Side-chain changes in a minibinder for a MepB family protein

The target was a MepB family protein from Lacibacter luteus, and the sequence used may represent just one domain of it. The site lay along a helical stretch near its N terminus and extended onto neighbouring strands and loops. The binder was a helical miniprotein of 69 residues. All structures and binding effects described here were computed, and none was measured.

Target sequence: MSQANQLKEDNILYRQLYLAKESLFDLCNFELSDFVMEDESREYEACSFKLNDLRIRFRASKITPEKTGQFVTIWKRNKQNITAPFNQNDDFDFLIICSQDKNNFGLFIFSKTILADKGIITINNKDGKRGIRVYPNWNTVTNKQAEKTQRWQTKHFIDLRANEQPNLDSAKQLFGTS

Starting binder sequence: MDVESLFTEEEKEALRRLIREAVPEQESALAHYQIAKGIRKRKGLSAFEAYNALDELEAELAEEERRAA

Structure prediction before any mutation:
């Protein structure tokens, strides 16, 4: 028996994941399977799953009142039970970060390659990050460092606002399945 | 258009109960899912549109509850 529809009822607490599935994954005909909620960072909807054969780590970012953009934790516990960034040898292909702000909604689709290139995951002797800030295309940023960050991040972003068809070709291209 | 018109009376009463009784988070999430699913079937809305309407009505009902107190 396939577990493809498990997400619909067992894990509805993860509203943003449900919205991402309904708004993009299903429209791309991706089958979601092997869903596992993480034990920690649940306020960021931390989970893993497969989209077809692609291994996904998923998060939903949160608005913080002091800064533009949204914050998200992206860490795990290592063998010593201490928090650590993800690393290049971890078993995943993509980190998906879902962002919402009122009527704005979208997904960042970061491959392991871009995460390594940007120093977000640990590679060799250079530690990655335990949390990052994301800047969806609807944010107006005012400092140069945030502008540079937003510029590269939005190259991996799919806008899913209502009233328009999502760009399914761009999403498939980001996943490497076009 | 009035967001309230998207909901049945039973759905609105269910939302008022959730507001009054401070139910567990899992129970509240399930109720919200079922209401959103009903709106989607009746009105042909996306999941995003249904949840936005639900959030808007819930805010209105919470304000009504505050005023009635």
């Amino acid at each position: 028996m396939s577990q493809a529809n498990q997400l619909k009822e067992d894990n509805i607490l993860y509203r943003q994941l449900y919205l991402a599935k309904e708004s993009l994954f299903d429209l791309c005909n991706f089958e979601l399977s092997d869903f596992v909620m993480e034990d920690e960072s649940r306020e960021y909807e931390a989970c893993s799953f497969k989209l077809n054969d692609l291994r996904i780590r998923f998060r939903a970012s949160k608005i913080t009142p002091e800064k533009t953009g949204q914050f998200v934790t992206i860490w795990k516990r290592n063998k010593q039970n201490i928090t650590a960034p993800f690393n290049q040898n971890d078993d995943f292909d993509f980190l998906i970060i879902c962002s919402q702000d009122k009527n704005n909604f979208g997904l960042f689709i970061f491959s392991k390659t871009i995460l390594a290139d940007k120093g977000i995951i640990t590679i060799n002797n250079k530690d990655g990050k335990r949390g990052i800030r994301v800047y969806p295309n609807w944010n107006t940023v005012t400092n140069k460092q945030a502008e540079k960050t937003q510029r590269w991040q939005t190259k991996h972003f799919i806008d899913l606002r209502a009233n328009e068809q999502p760009n399914l070709d761009s999403a498939k291209q980001l996943f490497g399945t076009s | 258009m009035d967001v309230e018109s998207l909901f049945t009376e039973e759905e609105k009463e269910a939302l008022r109960r959730l507001i009054r009784e401070a139910v567990p988070e899992q129970e509240s999430a399930l109720a919200h899912y079922q209401i959103a699913k009903g709106i989607r079937k009746r009105k042909g809305l996306s999941a995003f549109e249904a949840y936005n309407a639900l959030d808007e009505l819930e805010a209105e009902l919470a304000e009504e509850e505050r005023r009635a107190a």

In the starting model, the binder met the target with its second and third helices. From helix 2, E25, A29 and Y33 lay against the patch formed by target I12, L13 and Y18, while R40 reached target Y18 and E22. From helix 3, A47 and Y51 faced the same helical stretch, and D55 paired with target R15. Binder F48, E49 and N52 addressed the adjoining surface around target N103, F105 and A162. Each mutant was made from the best design so far and compared with it.

1. E49M was predicted to be harmless, but no improvement. The glutamate, on binder helix 3, had rested against target A162, whereas the methionine only grazed target N163. The binder also shifted, bringing its A29 and L30 against target Y18 and its H32 against target R15, while giving up contacts from E25 and A29 to target L13 and from Y33 to target I12. These gains and losses may have roughly cancelled, and the starting design remained the best so far.

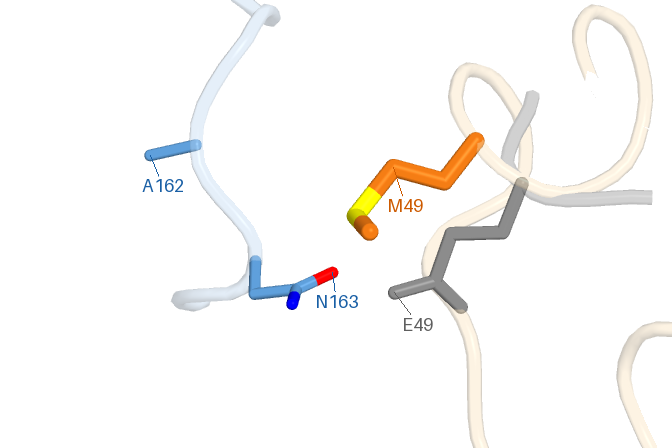
E49M near target A162 and N163, with the old side chain in gray, the new one in orange and target residues in blue. The close-ups each come from a single predicted structure, whose polar contacts are dashed; the description keeps to bonds found in a majority of the models.

2. R40D was expected to hurt binding. The arginine on binder helix 2 had made a hydrogen bond to target Y18 and a salt bridge with target E22. Aspartate is much shorter and would bring a negative charge toward that glutamate. The mutant could not be placed reliably on the target, so lost reach and charge repulsion are inferences from the original geometry.

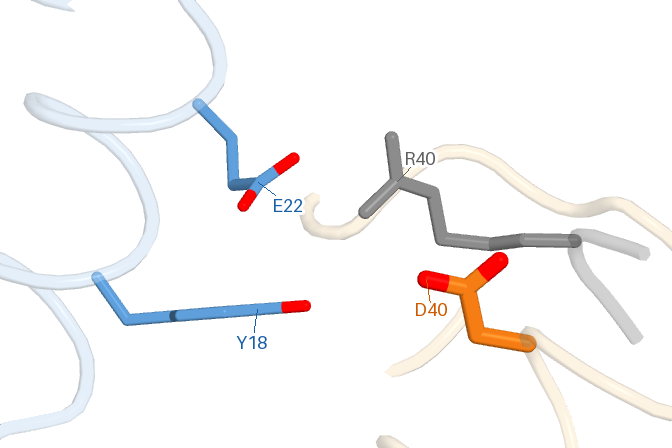
R40D, shown with target Y18 and E22.

3. For R40Y, the predicted effect was negative, and the binding mode was uncertain. Tyrosine can donate a hydrogen bond and carries no charge to repel target E22, but it cannot replace a salt bridge. Taken with the aspartate, this suggested that the position needed the positive charge and flexible reach of arginine. R40 stayed.

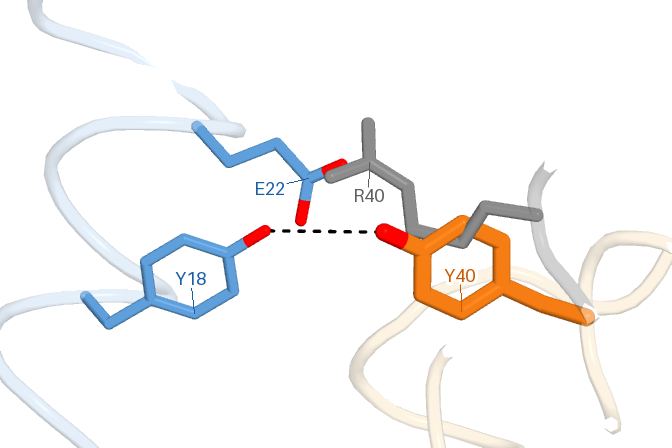
R40Y beside target Y18 and E22.

4. H32F was predicted to be harmful. The histidine, on binder helix 2, had made only glancing contact with target R15, and the mutant had no dependable pose. Phenylalanine is somewhat larger and has no polar ring atoms, which might matter beside a charged residue, but so faint a contact did not really explain the result. The histidine was retained.

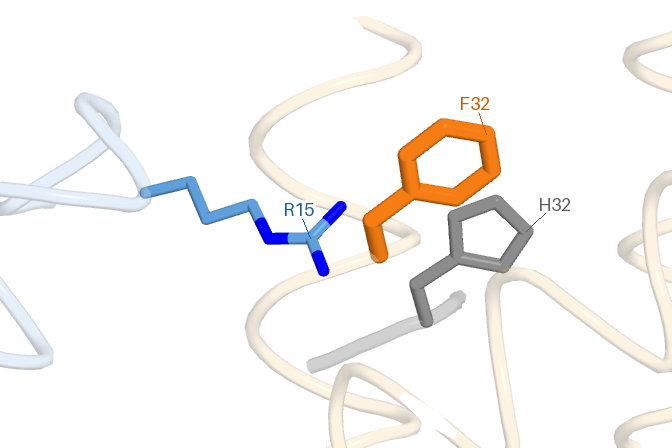
H32F and the nearby target residue R15.

5. Y51Q was expected to hurt considerably. The tyrosine on binder helix 3 had lain against target R15, Y18 and L19, where its ring could cover both hydrophobic side chains and the aliphatic part of the arginine. Glutamine offers a narrower, more polar surface. No trustworthy complex emerged, and the loss of that broad packing face was the likely reason.

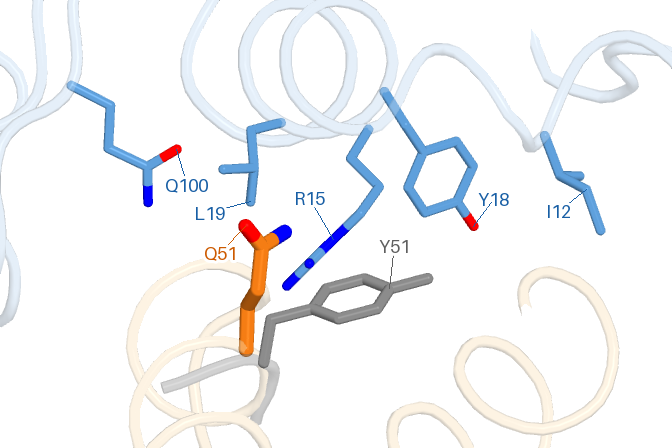
Y51Q among target I12, R15, Y18, L19 and Q100.

6. The predicted effect of Y51W was negative, though less severe than that of glutamine. Tryptophan preserved an aromatic face for target R15, Y18 and L19, but it is bulkier and lacks the hydroxyl, and the placement of this mutant was also unresolved. I would infer that the space favored an aromatic ring of about tyrosine's size and shape. Y51 was kept.

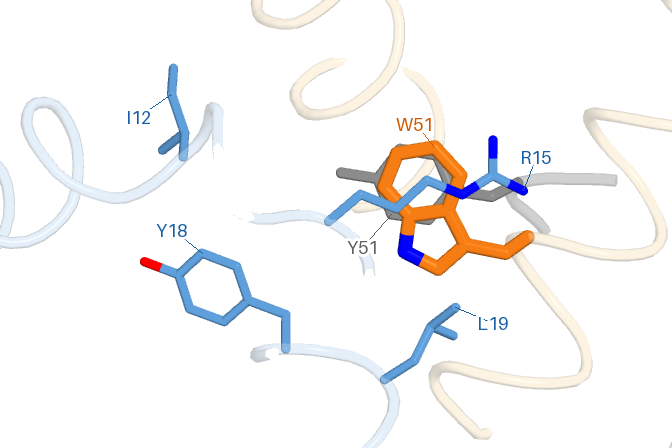
Y51W with target I12, R15, Y18 and L19.

7. E56Q was predicted to be neutral. This position on binder helix 3 made no persistent contact with the target as either glutamate or glutamine. Removing a charge while preserving the shape of a side chain outside the interface would be expected to matter little, and the change was not carried forward.

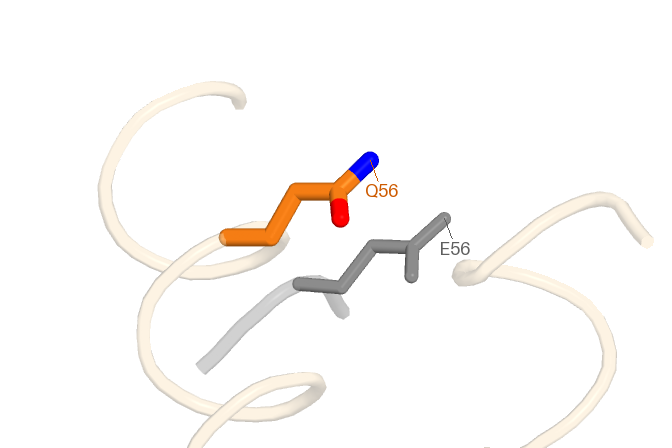
E56Q, with no target residue close enough to be drawn.

8. Y33D was predicted to be very harmful. From binder helix 2, the tyrosine had covered target I12 and Y18. Aspartate would take away the ring and put a short, charged group against a largely nonpolar patch, and it is also a poor helix former. Any of these could have contributed, since the mutant gave no reliable arrangement to inspect. The tyrosine remained.

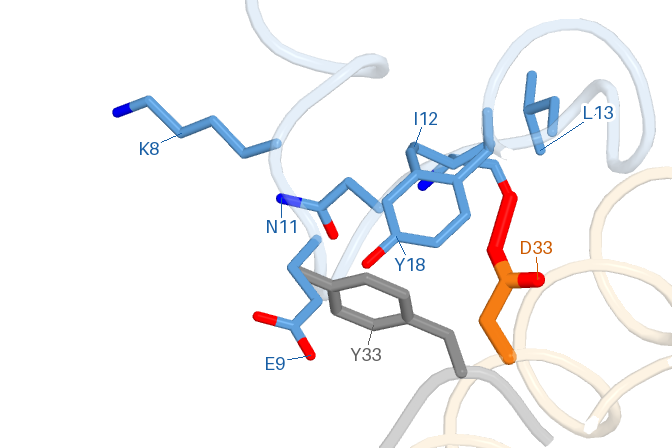
Y33D, with target residues including I12, L13 and Y18.

9. A47Y had a strongly negative predicted effect. The alanine, near the start of binder helix 3, had sat directly against target E22. When a methyl group already touches the opposing surface, there may be little room for more, and a tyrosine could have forced the helices apart. Crowding remained an inference because the mutant's position on the target was unclear. The alanine was left in place.

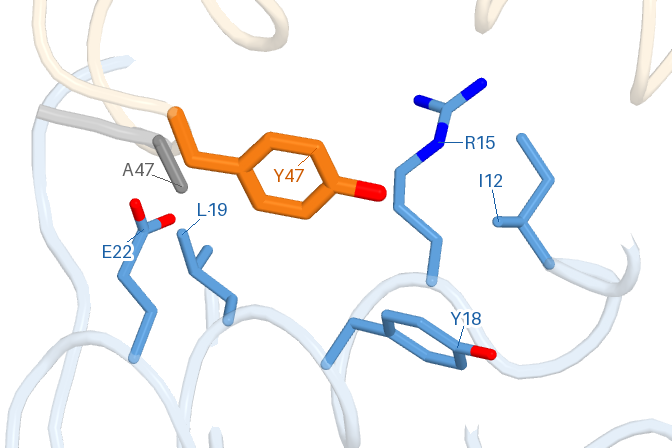
A47Y alongside target I12, R15, Y18, L19 and E22.

10. L30Y was expected neither to help nor to hurt. The leucine on binder helix 2 had just brushed target I12, and the tyrosine made fuller contact with it. Elsewhere, target L19 exchanged its contact with binder Y51 for one with binder F48. The extra packing brought no clear predicted benefit, so the starting sequence was still the best design so far.

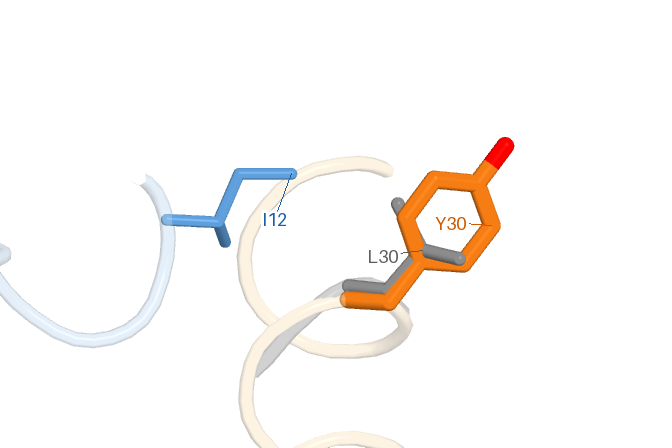
L30Y next to target I12.

11. E25W was predicted to be helpful. The glutamate, at the beginning of binder helix 2, had leaned only on target L13. Tryptophan kept that contact and extended to target Y14, M37 and R42. Its broad indole ring suits such a mixture of aliphatic, aromatic and arginine side chains, and covering this additional surface probably accounted for the gain. Binder A47 also came against target Y18, while target L19 passed from binder Y51 to F48. This mutant became the best design so far, and W25 was carried forward.

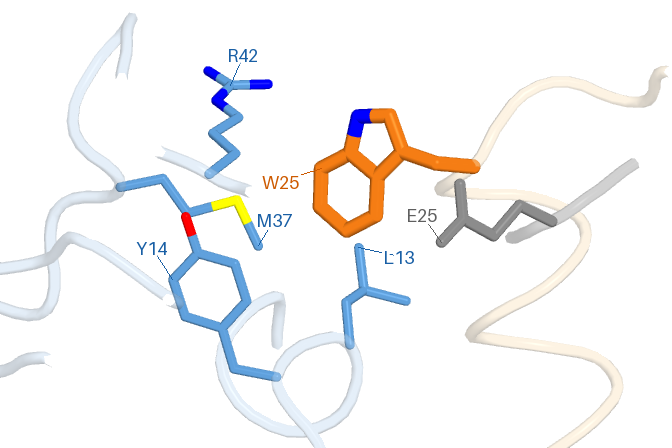
E25W with target L13, Y14, M37 and R42.

12. A47L, made in the W25 design, was expected to hurt badly. The alanine had been touching target Y18, and the leucine reached target Y18, L19 and E22. Binder L30 gained contact with target I12, and binder E49 lay against target A162 and hydrogen bonded to N163. However, binder W25 lost its hold on target L13 and R42, and binder A29 also left L13. The larger side chain seemed to act as a wedge, making local contacts at the expense of the fit of helix 2. That reading agreed with the tyrosine result, and A47 stayed.

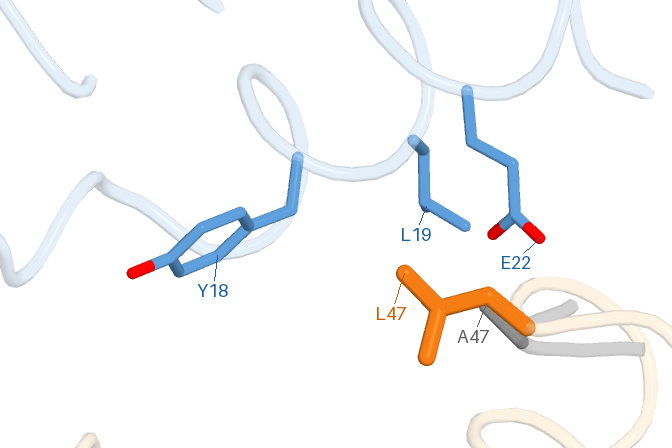
A47L facing target Y18, L19 and E22.

13. F48Y was predicted to be harmful. The phenylalanine on binder helix 3 had nestled among target L19, Q100, N103, F105 and A162. Tyrosine kept these contacts except for Q100 and added a hydrogen bond to the backbone of target N103. That bond evidently did not pay for the change, perhaps because the hydroxyl had to shed water and lengthened the side chain in a confined space. The change was dropped.

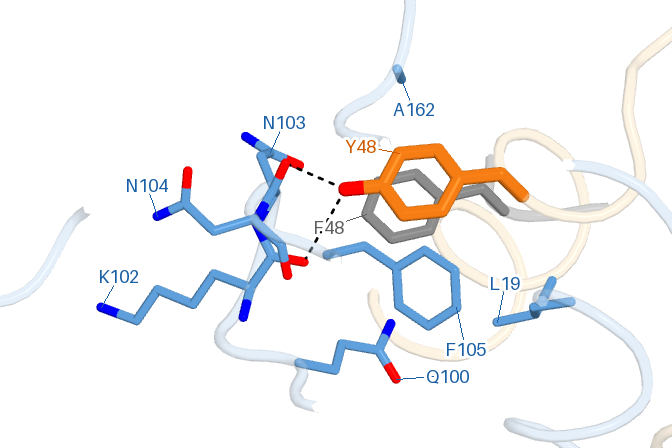
F48Y, with target residues including L19, Q100, N103, F105 and A162.

14. For N52V, the predicted effect was positive. The asparagine on binder helix 3 had hydrogen bonded to target N103, whereas valine only skimmed target K102 and N103. Binder A47 also gained contact with target E22. These small differences did not fully explain the improvement. An exposed hydrogen bond competes with water and may have been worth little, while a compact nonpolar group may have let the helix settle more comfortably. The design carrying W25 and V52 became the best so far.

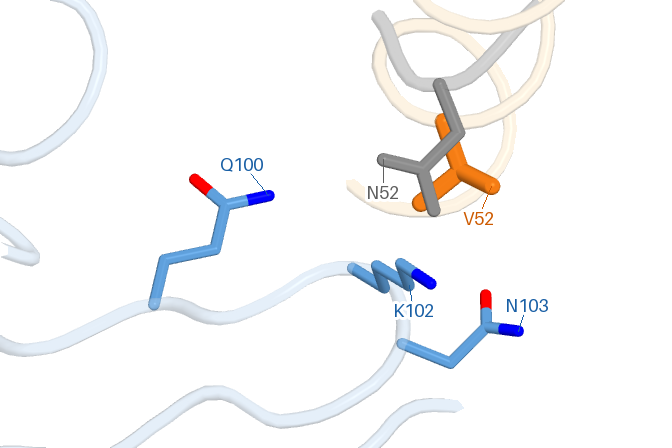
N52V near target Q100, K102 and N103.

15. S46K was predicted to be severely harmful. The serine, in the binder loop leading into helix 3, had no lasting contact with the target, and the mutant yielded no convincing complex, so contacts offered no explanation. A serine in such a place often caps the following helix by hydrogen bonding to its backbone, which lysine does poorly. Disturbing the start of that helix was one possible cause, and S46 was retained.

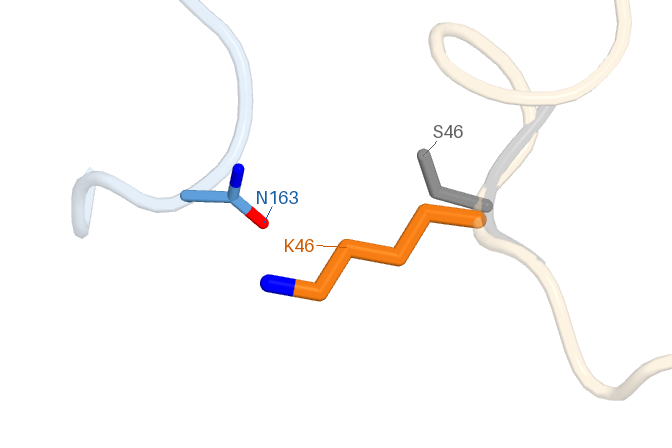
S46K laid onto the earlier design's pose, with target N163.

16. F48L, made in the design with W25 and V52, was expected to help. Like the phenylalanine, leucine contacted target L19, F105 and A162, but it gave up Q100 and N103 and picked up R161. Binder E49 came against target A162, and binder V52 now rested properly on target K102 and N103. A smaller hydrophobic side chain apparently filled the hollow while letting its neighbours approach. This fitted the poorer result with the larger tyrosine, and suggested that losing Q100 had not been the problem there. The leucine was kept.

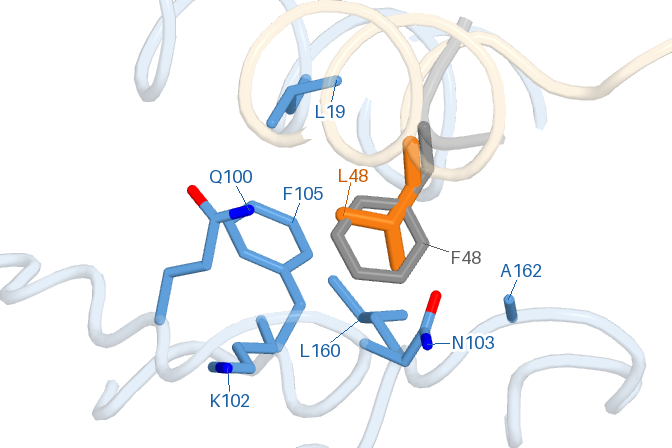
F48L amid target L19, Q100, K102, N103, F105, L160 and A162.

The best design overall carried E25W+F48L+N52V. It was predicted to bind far better than the starting design, and its interface was modelled with confidence.

Final binder sequence: MDVESLFTEEEKEALRRLIREAVPWQESALAHYQIAKGIRKRKGLSALEAYVALDELEAELAEEERRAA

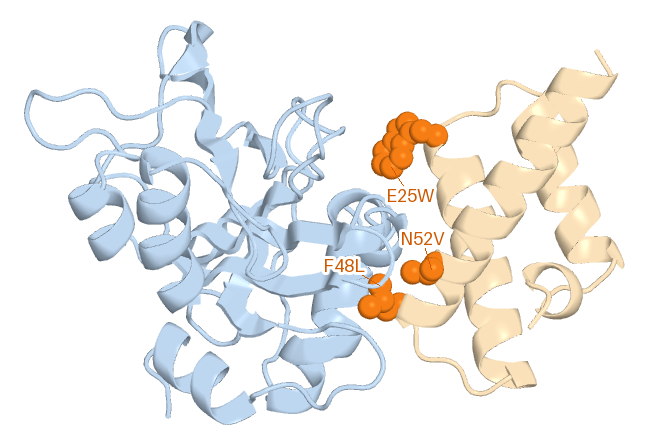
The whole final complex, with the target in pale blue, the binder in pale orange and the side chains that differ from the start as orange spheres.

For this target, the predictions favored nonpolar packing with closely matched side-chain sizes, flanked by complementary charges. On binder helix 2, they favored a broad aromatic at position 25 to cover target L13, Y14, M37 and R42, tyrosine at 33 against target I12 and Y18, and arginine at 40 for target Y18 and E22. On helix 3, they favored a small alanine at 47, leucine at 48 against target L19, F105, R161 and A162, tyrosine at 51 over target R15 and Y18, and a compact valine at 52 beside target K102 and N103. Binder D55 kept its salt bridge with target R15, although its contribution was never tested.

Binder positions 30, 49 and 56 tolerated the changes tried without a predicted gain. The predictions argued against bulk at 47, a hydroxyl-bearing ring at 48, aspartate at 33, and giving up R40 or Y51. They also favored keeping H32 and S46, even though these hardly met the target. Additional contacts and hydrogen bonds were no guarantee of improvement, and the best predicted fit came from side chains that let both helices sit against the target together.